# Supplementary Note: Sequential Edits to a Minibinder Against an MYM-Type Domain-Containing Protein

The target is an MYM-type domain-containing protein from Candidatus Woesearchaeota archaeon; the chain used here may be one domain of it. The site combines a strand edge, a neighboring helix and nearby loops. Nothing here has been tested at the bench: every structure, and every effect on binding, is a model's prediction.

Target sequence: MNDFVKMLDKLSEGEIEQFEKDLKEGYIMRYIERKKEFFKVKDKVCVTCGNNVKDDCFVLIFGEPAIRKKAHFCGTDCLQYFFNKKLRKKHAA

Starting binder, 74 residues: QDDDLLFVQLEFKVRRDGNVEKEVREFERESDRKKVDVRISLEKNENTKRVILTLYGPIEDAEEVIISALKRFL

This is the structural model for those sequences.
Amino acid sequence: MNDFVKMLDKLSEGEIEQFEKDLKEGYIMRYIERKKEFFKVKDKVCVTCGNNVKDDCFVLIFGEPAIRKKAHFCGTDCLQYFFNKKLRKKHAA
Amino acid sequence: QDDDLLFVQLEFKVRRDGNVEKEVREFERESDRKKVDVRISLEKNENTKRVILTLYGPIEDAEEVIISALKRFL
Repeated sequence: MNDFVKMLDKLSEGEIEQFEKDLKEGYIMRYIERKKEFFKVKDKVCVTCGNNVKDDCFVLIFGEPAIRKKAHFCGTDCLQYFFNKKLRKKHAA
Repeated sequence: QDDDLLFVQLEFKVRRDGNVEKEVREFERESDRKKVDVRISLEKNENTKRVILTLYGPIEDAEEVIISALKRFL
């Protein structure tokens, strides 16, 4: 028996109903997609300056629901520059 | 120009010492008066704490919240 199924068998009636709601609303799938993205192995670069960044970098997730985008930054200056020059200007125009 | 509602999620490592949990609760309370829907949480690993800030609302107001969060937790 799958370990996940064993965990589901332990849920109360209320917890099962909440889990069903979370499935119908897409929360579980969004959580899974975030975990998959976390496990991807790739070099991260600061979108503003191009330097390599580490796991403790700044991460910005943005964009329309159909096309979420993810950007990494080495520091607050690069993050603020991107927000002001790329996001604000794009939305103001 | 006051048109677009923006979804933004910012994640970063907390660098300030002290009661970060208290600071998160205070930040969320202070943000209730803004035009941006603000959700903030703290993710803890063994040696690190990360702020996850989720914003929905006008882009200029969202930027102000981001700057405030960076000042509070970095």

On the target, strand residues F58, V59, L60, I61 and F62 lie beside helix residues T76, L79, Q80, F83, N84, L87 and R88. The surface is therefore largely greasy, with a polar patch around Q80, N84 and R88 and an acidic loop at D55 and D56. The binder meets it with its first strand, whose Q9 and E11 form backbone hydrogen bonds with target I61 and V59, and with its second helix, which runs from I59 past L70. Each candidate below carries several edits to the baseline, the best design so far.

## 1. Positions 10, 70 and 74

The edits are L to E at position 10, L to F at position 70 and L to S at position 74. This candidate ranks far lower than the baseline, which stays unchanged. In the baseline, L10 on the first strand touches target L60 and L79, L70 on the second helix touches F58 and T76, and L74 near the chain end touches F58. The new E10 has no lasting contact, while F70 reaches F58 and L79 and S74 stays near F58. The binder also settles in a different pose. A likely reason is that a charged side chain suits the greasy L60 and L79 surface poorly, though the three edits are not separated.

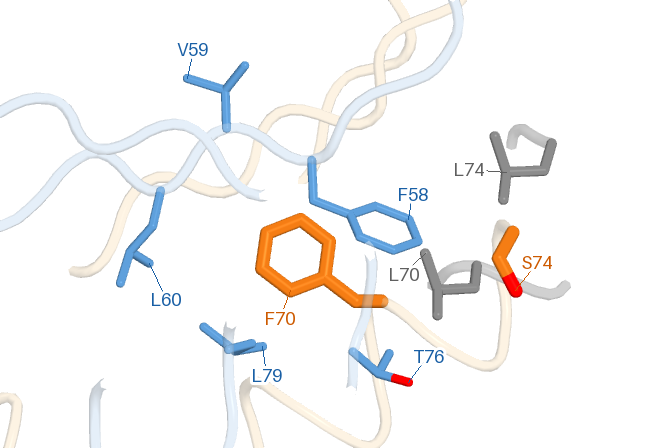
Close-up of L70F and L74S near target F58, V59, L60, T76 and L79, with the old side chains in gray, the new ones in orange, the target's residues in blue, and the old binder laid onto the new pose. Throughout, dashed lines are the polar contacts of just the one model drawn; the discussion ignores those that don't recur across predictions.

## 2. Positions 11, 70 and 74

Here E becomes L at position 11, L becomes E at position 70 and L becomes A at position 74. The result is a poorer predicted binder, and the baseline stands. L11 keeps the backbone pairing with target V59 and adds side-chain contact there. E70 loses F58 but keeps T76 and gains a hydrogen bond to Q80; A74 still touches F58. Elsewhere, K13 gains a salt bridge with D56, while D4 loses H91, Q9 loses its side-chain contact with I61, and R50 loses its hydrogen bond to the backbone of D55. The polar gains perhaps do not repay the greasy contact lost at F58.

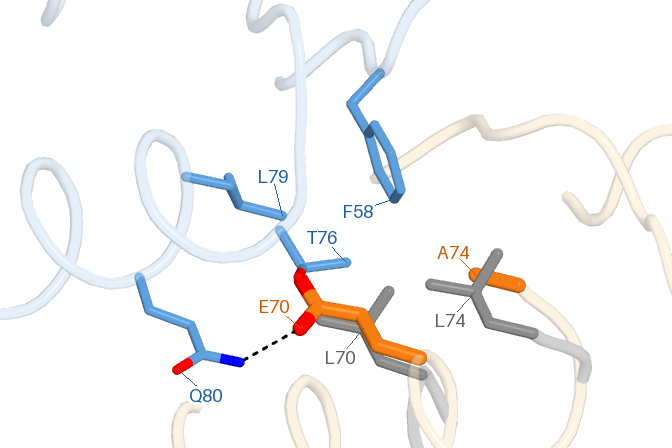
Close-up of L70E and L74A, with target F58, T76, L79 and Q80.

## 3. Positions 7, 11 and 70

This candidate carries F to I at position 7, E to Q at position 11 and L to I at position 70. It ranks lower, so the baseline is kept. On the first strand, F7 lays its ring against target R68; I7 instead makes a hydrogen bond to R68 through its own backbone. Q11 retains the backbone pairing with V59, and I70 still meets F58 and T76. The visible change is thus at position 7, where losing the aromatic contact with R68 may matter, but the edits arrive together.

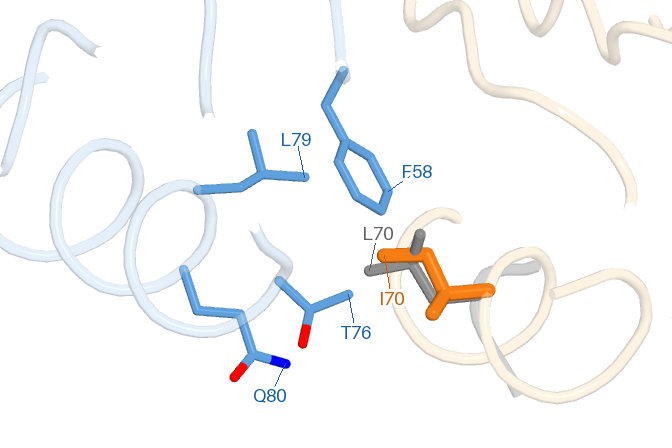
Close-up of L70I, with target F58, T76, L79 and Q80.

## 4. Positions 4, 8 and 15

The edits are D to E at position 4, V to K at position 8 and R to K at position 15. Again the candidate ranks lower and the baseline does not move. V8, on the first strand, sits against target L60 and F83, whereas K8 finds no stable partner. E4 loses the loop contact that D4 had with H91, and K15 loses a marginal touch on F58. The pose shifts as well. Lysine's charge is probably a poor match for the greasy L60 and F83, although the edits at positions 4 and 15 could contribute.

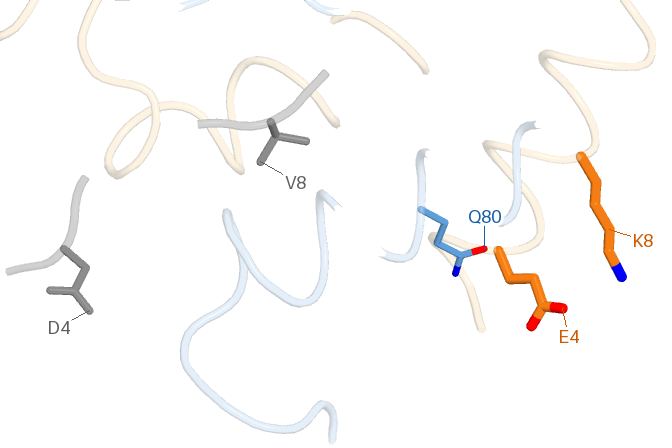
Close-up of V8K and D4E near target Q80, with the old binder laid onto the new pose.

## 5. Positions 4, 10 and 60

Position 4 changes from D to Y, position 10 from L to E and position 60 from E to M. The candidate is a far poorer predicted binder, and the baseline remains. The model finds no placement it trusts, so the new contacts cannot be read. What is at stake is clearer: D4 touches target H91, L10 covers L60 and L79, and E60 on the second helix forms a salt bridge with R88. Placing a charge at position 10 and removing one opposite R88 both plausibly hurt, but their shares are unknown.

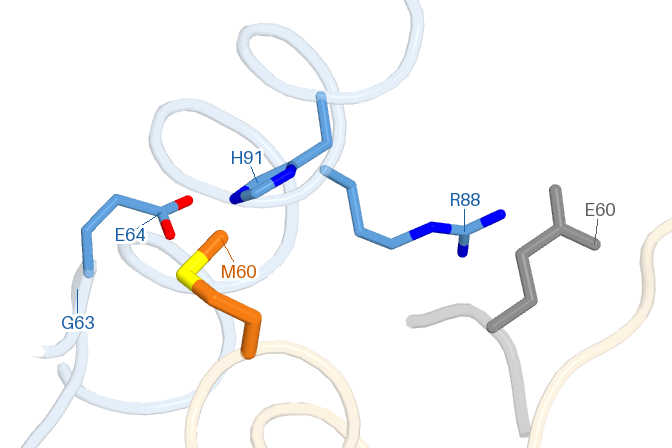
Close-up of E60M, with target G63, E64, R88 and H91 and the variant laid onto the earlier design's pose.

## 6. Positions 13, 63 and 66

Now K becomes A at position 13, E becomes F at position 63 and I becomes V at position 66. The candidate ranks level with the baseline, which is retained. On the second helix, E63 touches target F83, hydrogen-bonds to N84 and forms a salt bridge with R88. F63 gives up both polar links but still meets F83 and N84. The smaller A13 and V66 only graze D56 and F83, while I67 gains contact with Q80. An aromatic ring beside F83 may offset the lost charge pairing.

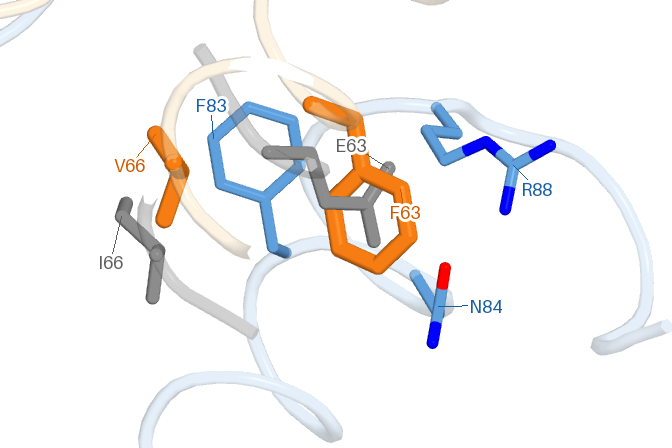
Close-up of E63F and I66V, with target F83, N84 and R88.

## 7. Positions 10, 12 and 70

L to E at position 10, F to N at position 12 and L to G at position 70 are combined here. The candidate ranks far lower, leaving the baseline in place. All three sites begin with greasy side chains: L10 against target L60 and L79, F12 against F58, and L70 against F58 and T76. E10 and N12 keep no steady contact, G70 has only a trace of one, and the binder moves to another pose. Stripping so much greasy surface from one face is a likely cause, without showing which edit costs most.

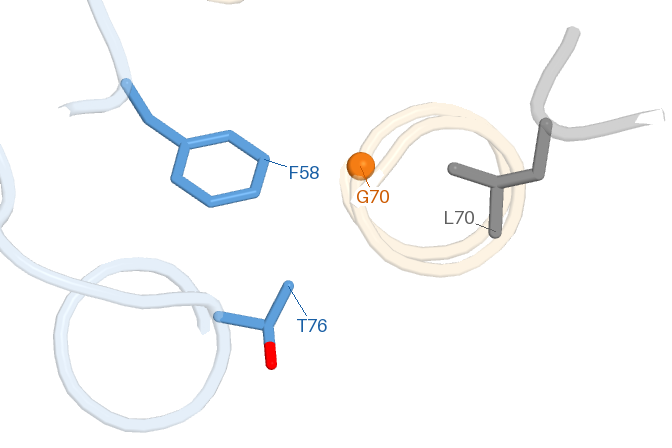
Close-up of L70G near target F58 and T76, with the old binder laid onto the new pose.

## 8. Positions 13, 63 and 70

The edits are K to L at position 13, E to V at position 63 and L to Q at position 70. This is a far poorer predicted binder, and the baseline is unchanged. No trustworthy placement emerges, so only the original contacts can be discussed. K13 touches target D56, E63 bonds with N84 and R88 while touching F83, and L70 covers F58 and T76. Valine cannot replace the polar links of E63, and glutamine is a less greasy partner for F58; either could contribute.

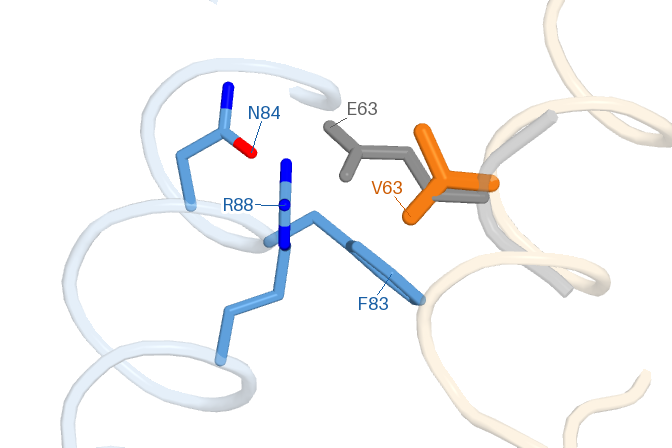
Close-up of E63V, with target F83, N84 and R88.

## 9. Positions 6, 13 and 59

Here L becomes I at position 6, K becomes L at position 13 and I becomes V at position 59. The candidate ranks higher, and all three edits enter the baseline. On the first strand, I6 trades target F83 for L87 and keeps H91, while L13 still touches D56. On the second helix, the smaller V59 keeps F83 and R88 but gives up L87 and H91. E43 gains a salt bridge with R34, though R50 now brings a like charge near that residue. R50 also loses its hydrogen bond to the backbone of D55, and E63 loses its bond to N84. With gains and losses this mixed, the contacts do not clearly explain the improvement.

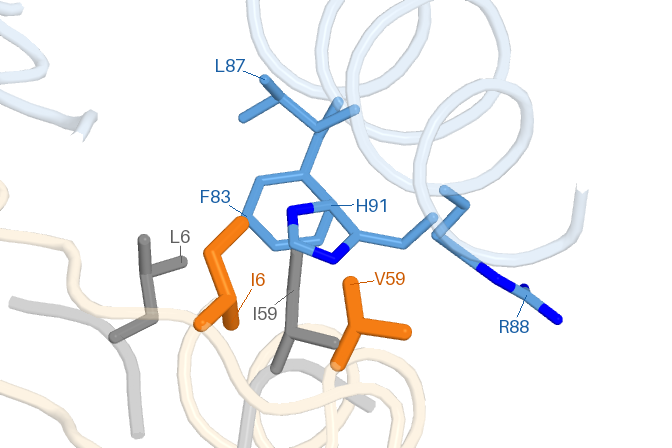
Close-up of I59V and L6I, with target F83, L87, R88 and H91.

## 10. Positions 10, 12 and 13

Three neighbors on the first strand change: L to M at position 10, F to L at position 12 and L to I at position 13. The candidate ranks far lower, and the baseline holds. The model again offers no dependable pose. In the baseline, L10 sits on target L60 and L79, F12 on F58, and L13 on D56. Every replacement is still greasy, so polarity is not the issue; the loss of the aromatic ring opposite F58 is one possible reason among three.

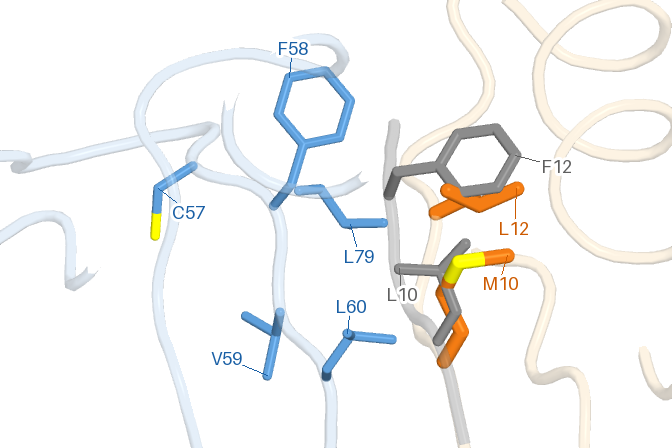
Close-up of L10M and F12L, with target C57, F58, V59, L60 and L79.

## 11. Positions 4, 7 and 45

This candidate combines D to H at position 4, F to N at position 7 and N to Y at position 45. It is neither a better nor a poorer predicted binder, and the baseline is kept. H4 makes fuller contact with target H91 than D4 does. N7 replaces the ring of F7 against R68 with a hydrogen bond from its own backbone. On the second strand, Y45 turns a faint touch on Y31 into real contact, and V8 gains F62. The added aromatic contacts may compensate for the ring lost at position 7.

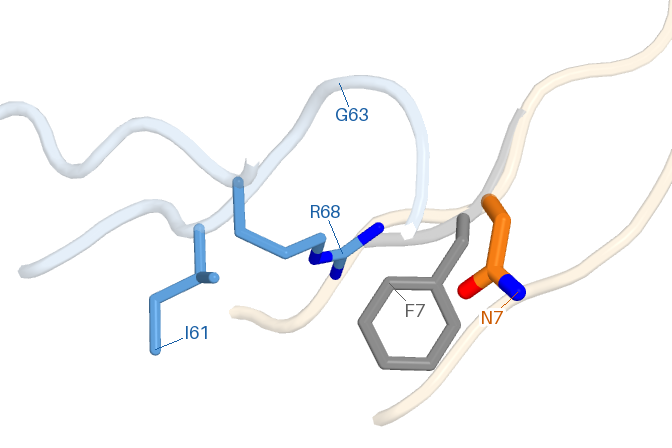
Close-up of F7N, with target I61, G63 and R68.

## 12. Positions 5, 6 and 74

The edits are L to Q at position 5, I to Y at position 6 and L to M at position 74. The candidate ranks lower, and the baseline stays. Y6 keeps target L87 and H91 and adds F62, M74 still touches F58, and V8 gains L60. Only Q5 loses anything, a faint touch on H91. The contacts therefore do not explain the drop.

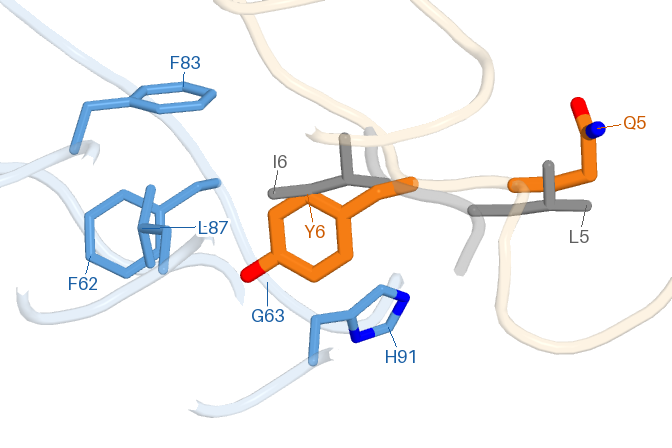
Close-up of I6Y and L5Q, with target F62, G63, F83, L87 and H91.

## 13. Positions 2, 11 and 63

D changes to P at position 2, E to Q at position 11 and E to Q at position 63. This is a better predicted binder, and its edits join the baseline. Position 2, in the loop before the first strand, touches nothing before or after. Q11 preserves the backbone pairing with target V59. On the second helix, E63 touches F83 and forms a salt bridge with R88; Q63 keeps F83 and hydrogen-bonds to Q80, N84 and R88. E43 loses its salt bridge with R34, and R50 no longer crowds that residue. A neutral polar side chain may suit this mixed patch better than a charged one, though the edits are not tested apart.

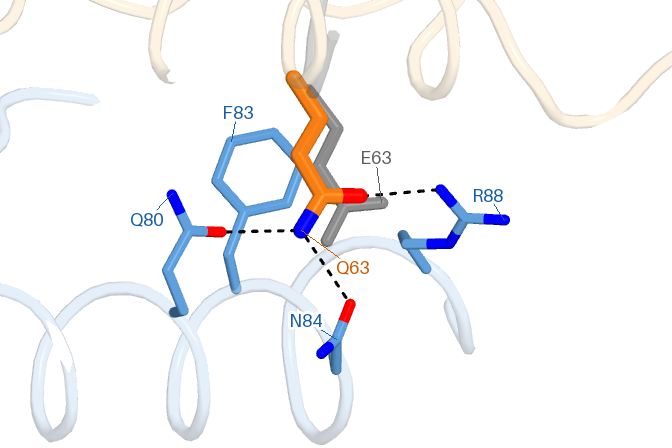
Close-up of E63Q, with target Q80, F83, N84 and R88.

## 14. Positions 1, 60 and 70

Q to N at position 1, E to A at position 60 and L to I at position 70 make up this candidate. Its rank matches the baseline's, so nothing is carried forward. N1 gains a backbone pairing with target H91. A60 barely reaches R88, which E60 touches, and I70 keeps T76 but loses F58. The new backbone bond may balance these smaller losses.

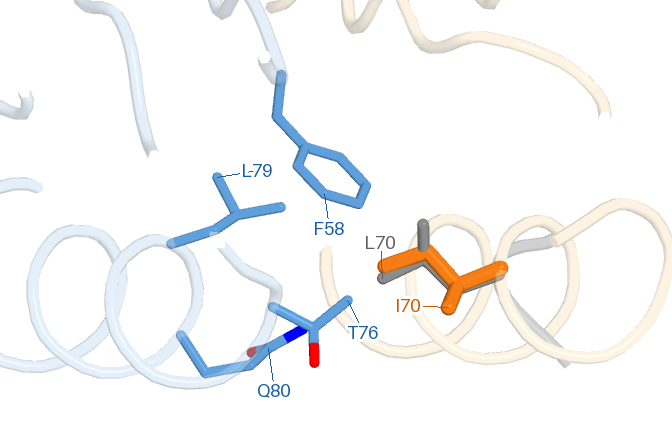
Close-up of L70I, with target F58, T76, L79 and Q80.

## 15. Positions 45, 66 and 70

The edits are N to E at position 45, I to A at position 66 and L to I at position 70. The candidate ranks lower, and the baseline remains. Position 45 has no steady contact either way, I70 holds both F58 and T76, and L10 gains F58. The clear loss is on the second helix, where I66 touches target F83 and A66 does not. Alanine is probably too small to fill that place.

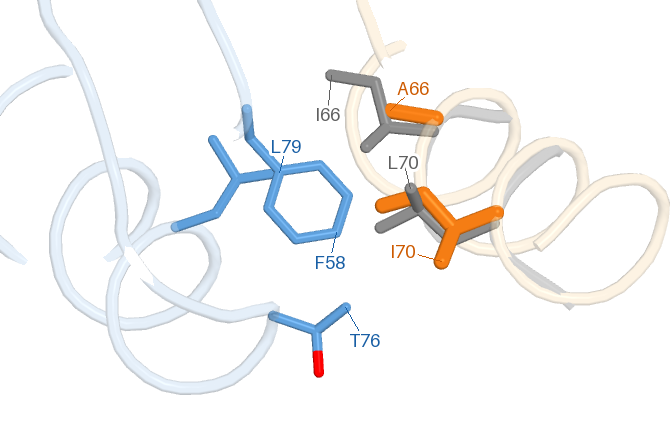
Close-up of L70I and I66A near target F58, T76 and L79, with the old binder laid onto the new pose.

## 16. Positions 50, 59 and 63

R becomes P at position 50, V becomes A at position 59 and Q becomes N at position 63. The result is a poorer predicted binder, and the baseline is unchanged. P50 loses a faint touch on target D55 and C57. A59 keeps R88 but loses F83, although I6 picks up F83. N63 retains F83 and its bonds to Q80 and N84 but loses the one to R88. Smaller side chains at positions 59 and 63 plausibly reach less of the target.

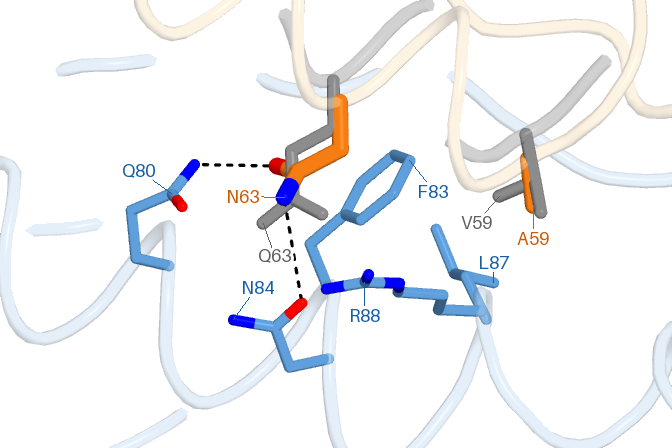
Close-up of Q63N and V59A, with target Q80, F83, N84, L87 and R88.

## Final design

The best-ranked design is candidate 13, which combines its own edits with those of candidate 9. It ranks higher than the starting binder, and its interface is predicted with confidence.

Final sequence: QPDDLIFVQLQFLVRRDGNVEKEVREFERESDRKKVDVRISLEKNENTKRVILTLYGPVEDAQEVIISALKRFL

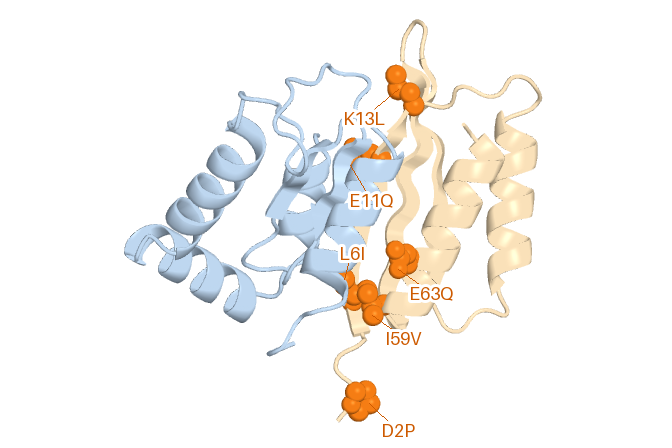
The whole final complex, with the target in pale blue, the binder in pale orange, and the side chains that differ from the start as orange spheres.

## What this target wants from a binder

The predictions favor a greasy first strand. L10 against target L60 and L79 looks most demanding: every candidate that changes it, to glutamate or methionine, ranks far lower, always with other edits present. F12 against F58 shows the same pattern with asparagine and leucine. V8 is best kept greasy, on the evidence of one mixed candidate with lysine. Position 11 matters mainly for its backbone pairing with V59; glutamine appears in both a lower-ranked and a higher-ranked set.

On the second helix, position 70 wants a greasy side chain of leucine's size or shape. Isoleucine ranges from level to lower, while glycine, glutamine, glutamate and phenylalanine all sit in lower-ranked sets. Position 66 should fill the space by F83: valine is tolerated in one set, whereas alanine accompanies a drop. Valine at position 59 belongs to the improved design, and alanine there to a poorer one.

Position 63 faces both F83 and the polar patch, and glutamine, which can serve both, is the favored choice. Phenylalanine holds level in the original setting, while valine and asparagine fall within lower-ranked sets. Above all, the predictions advise against placing charge on the L60 and L79 surface or trimming several greasy contacts at once. Because edits always arrive in threes, each of these preferences remains an inference until single changes are tested.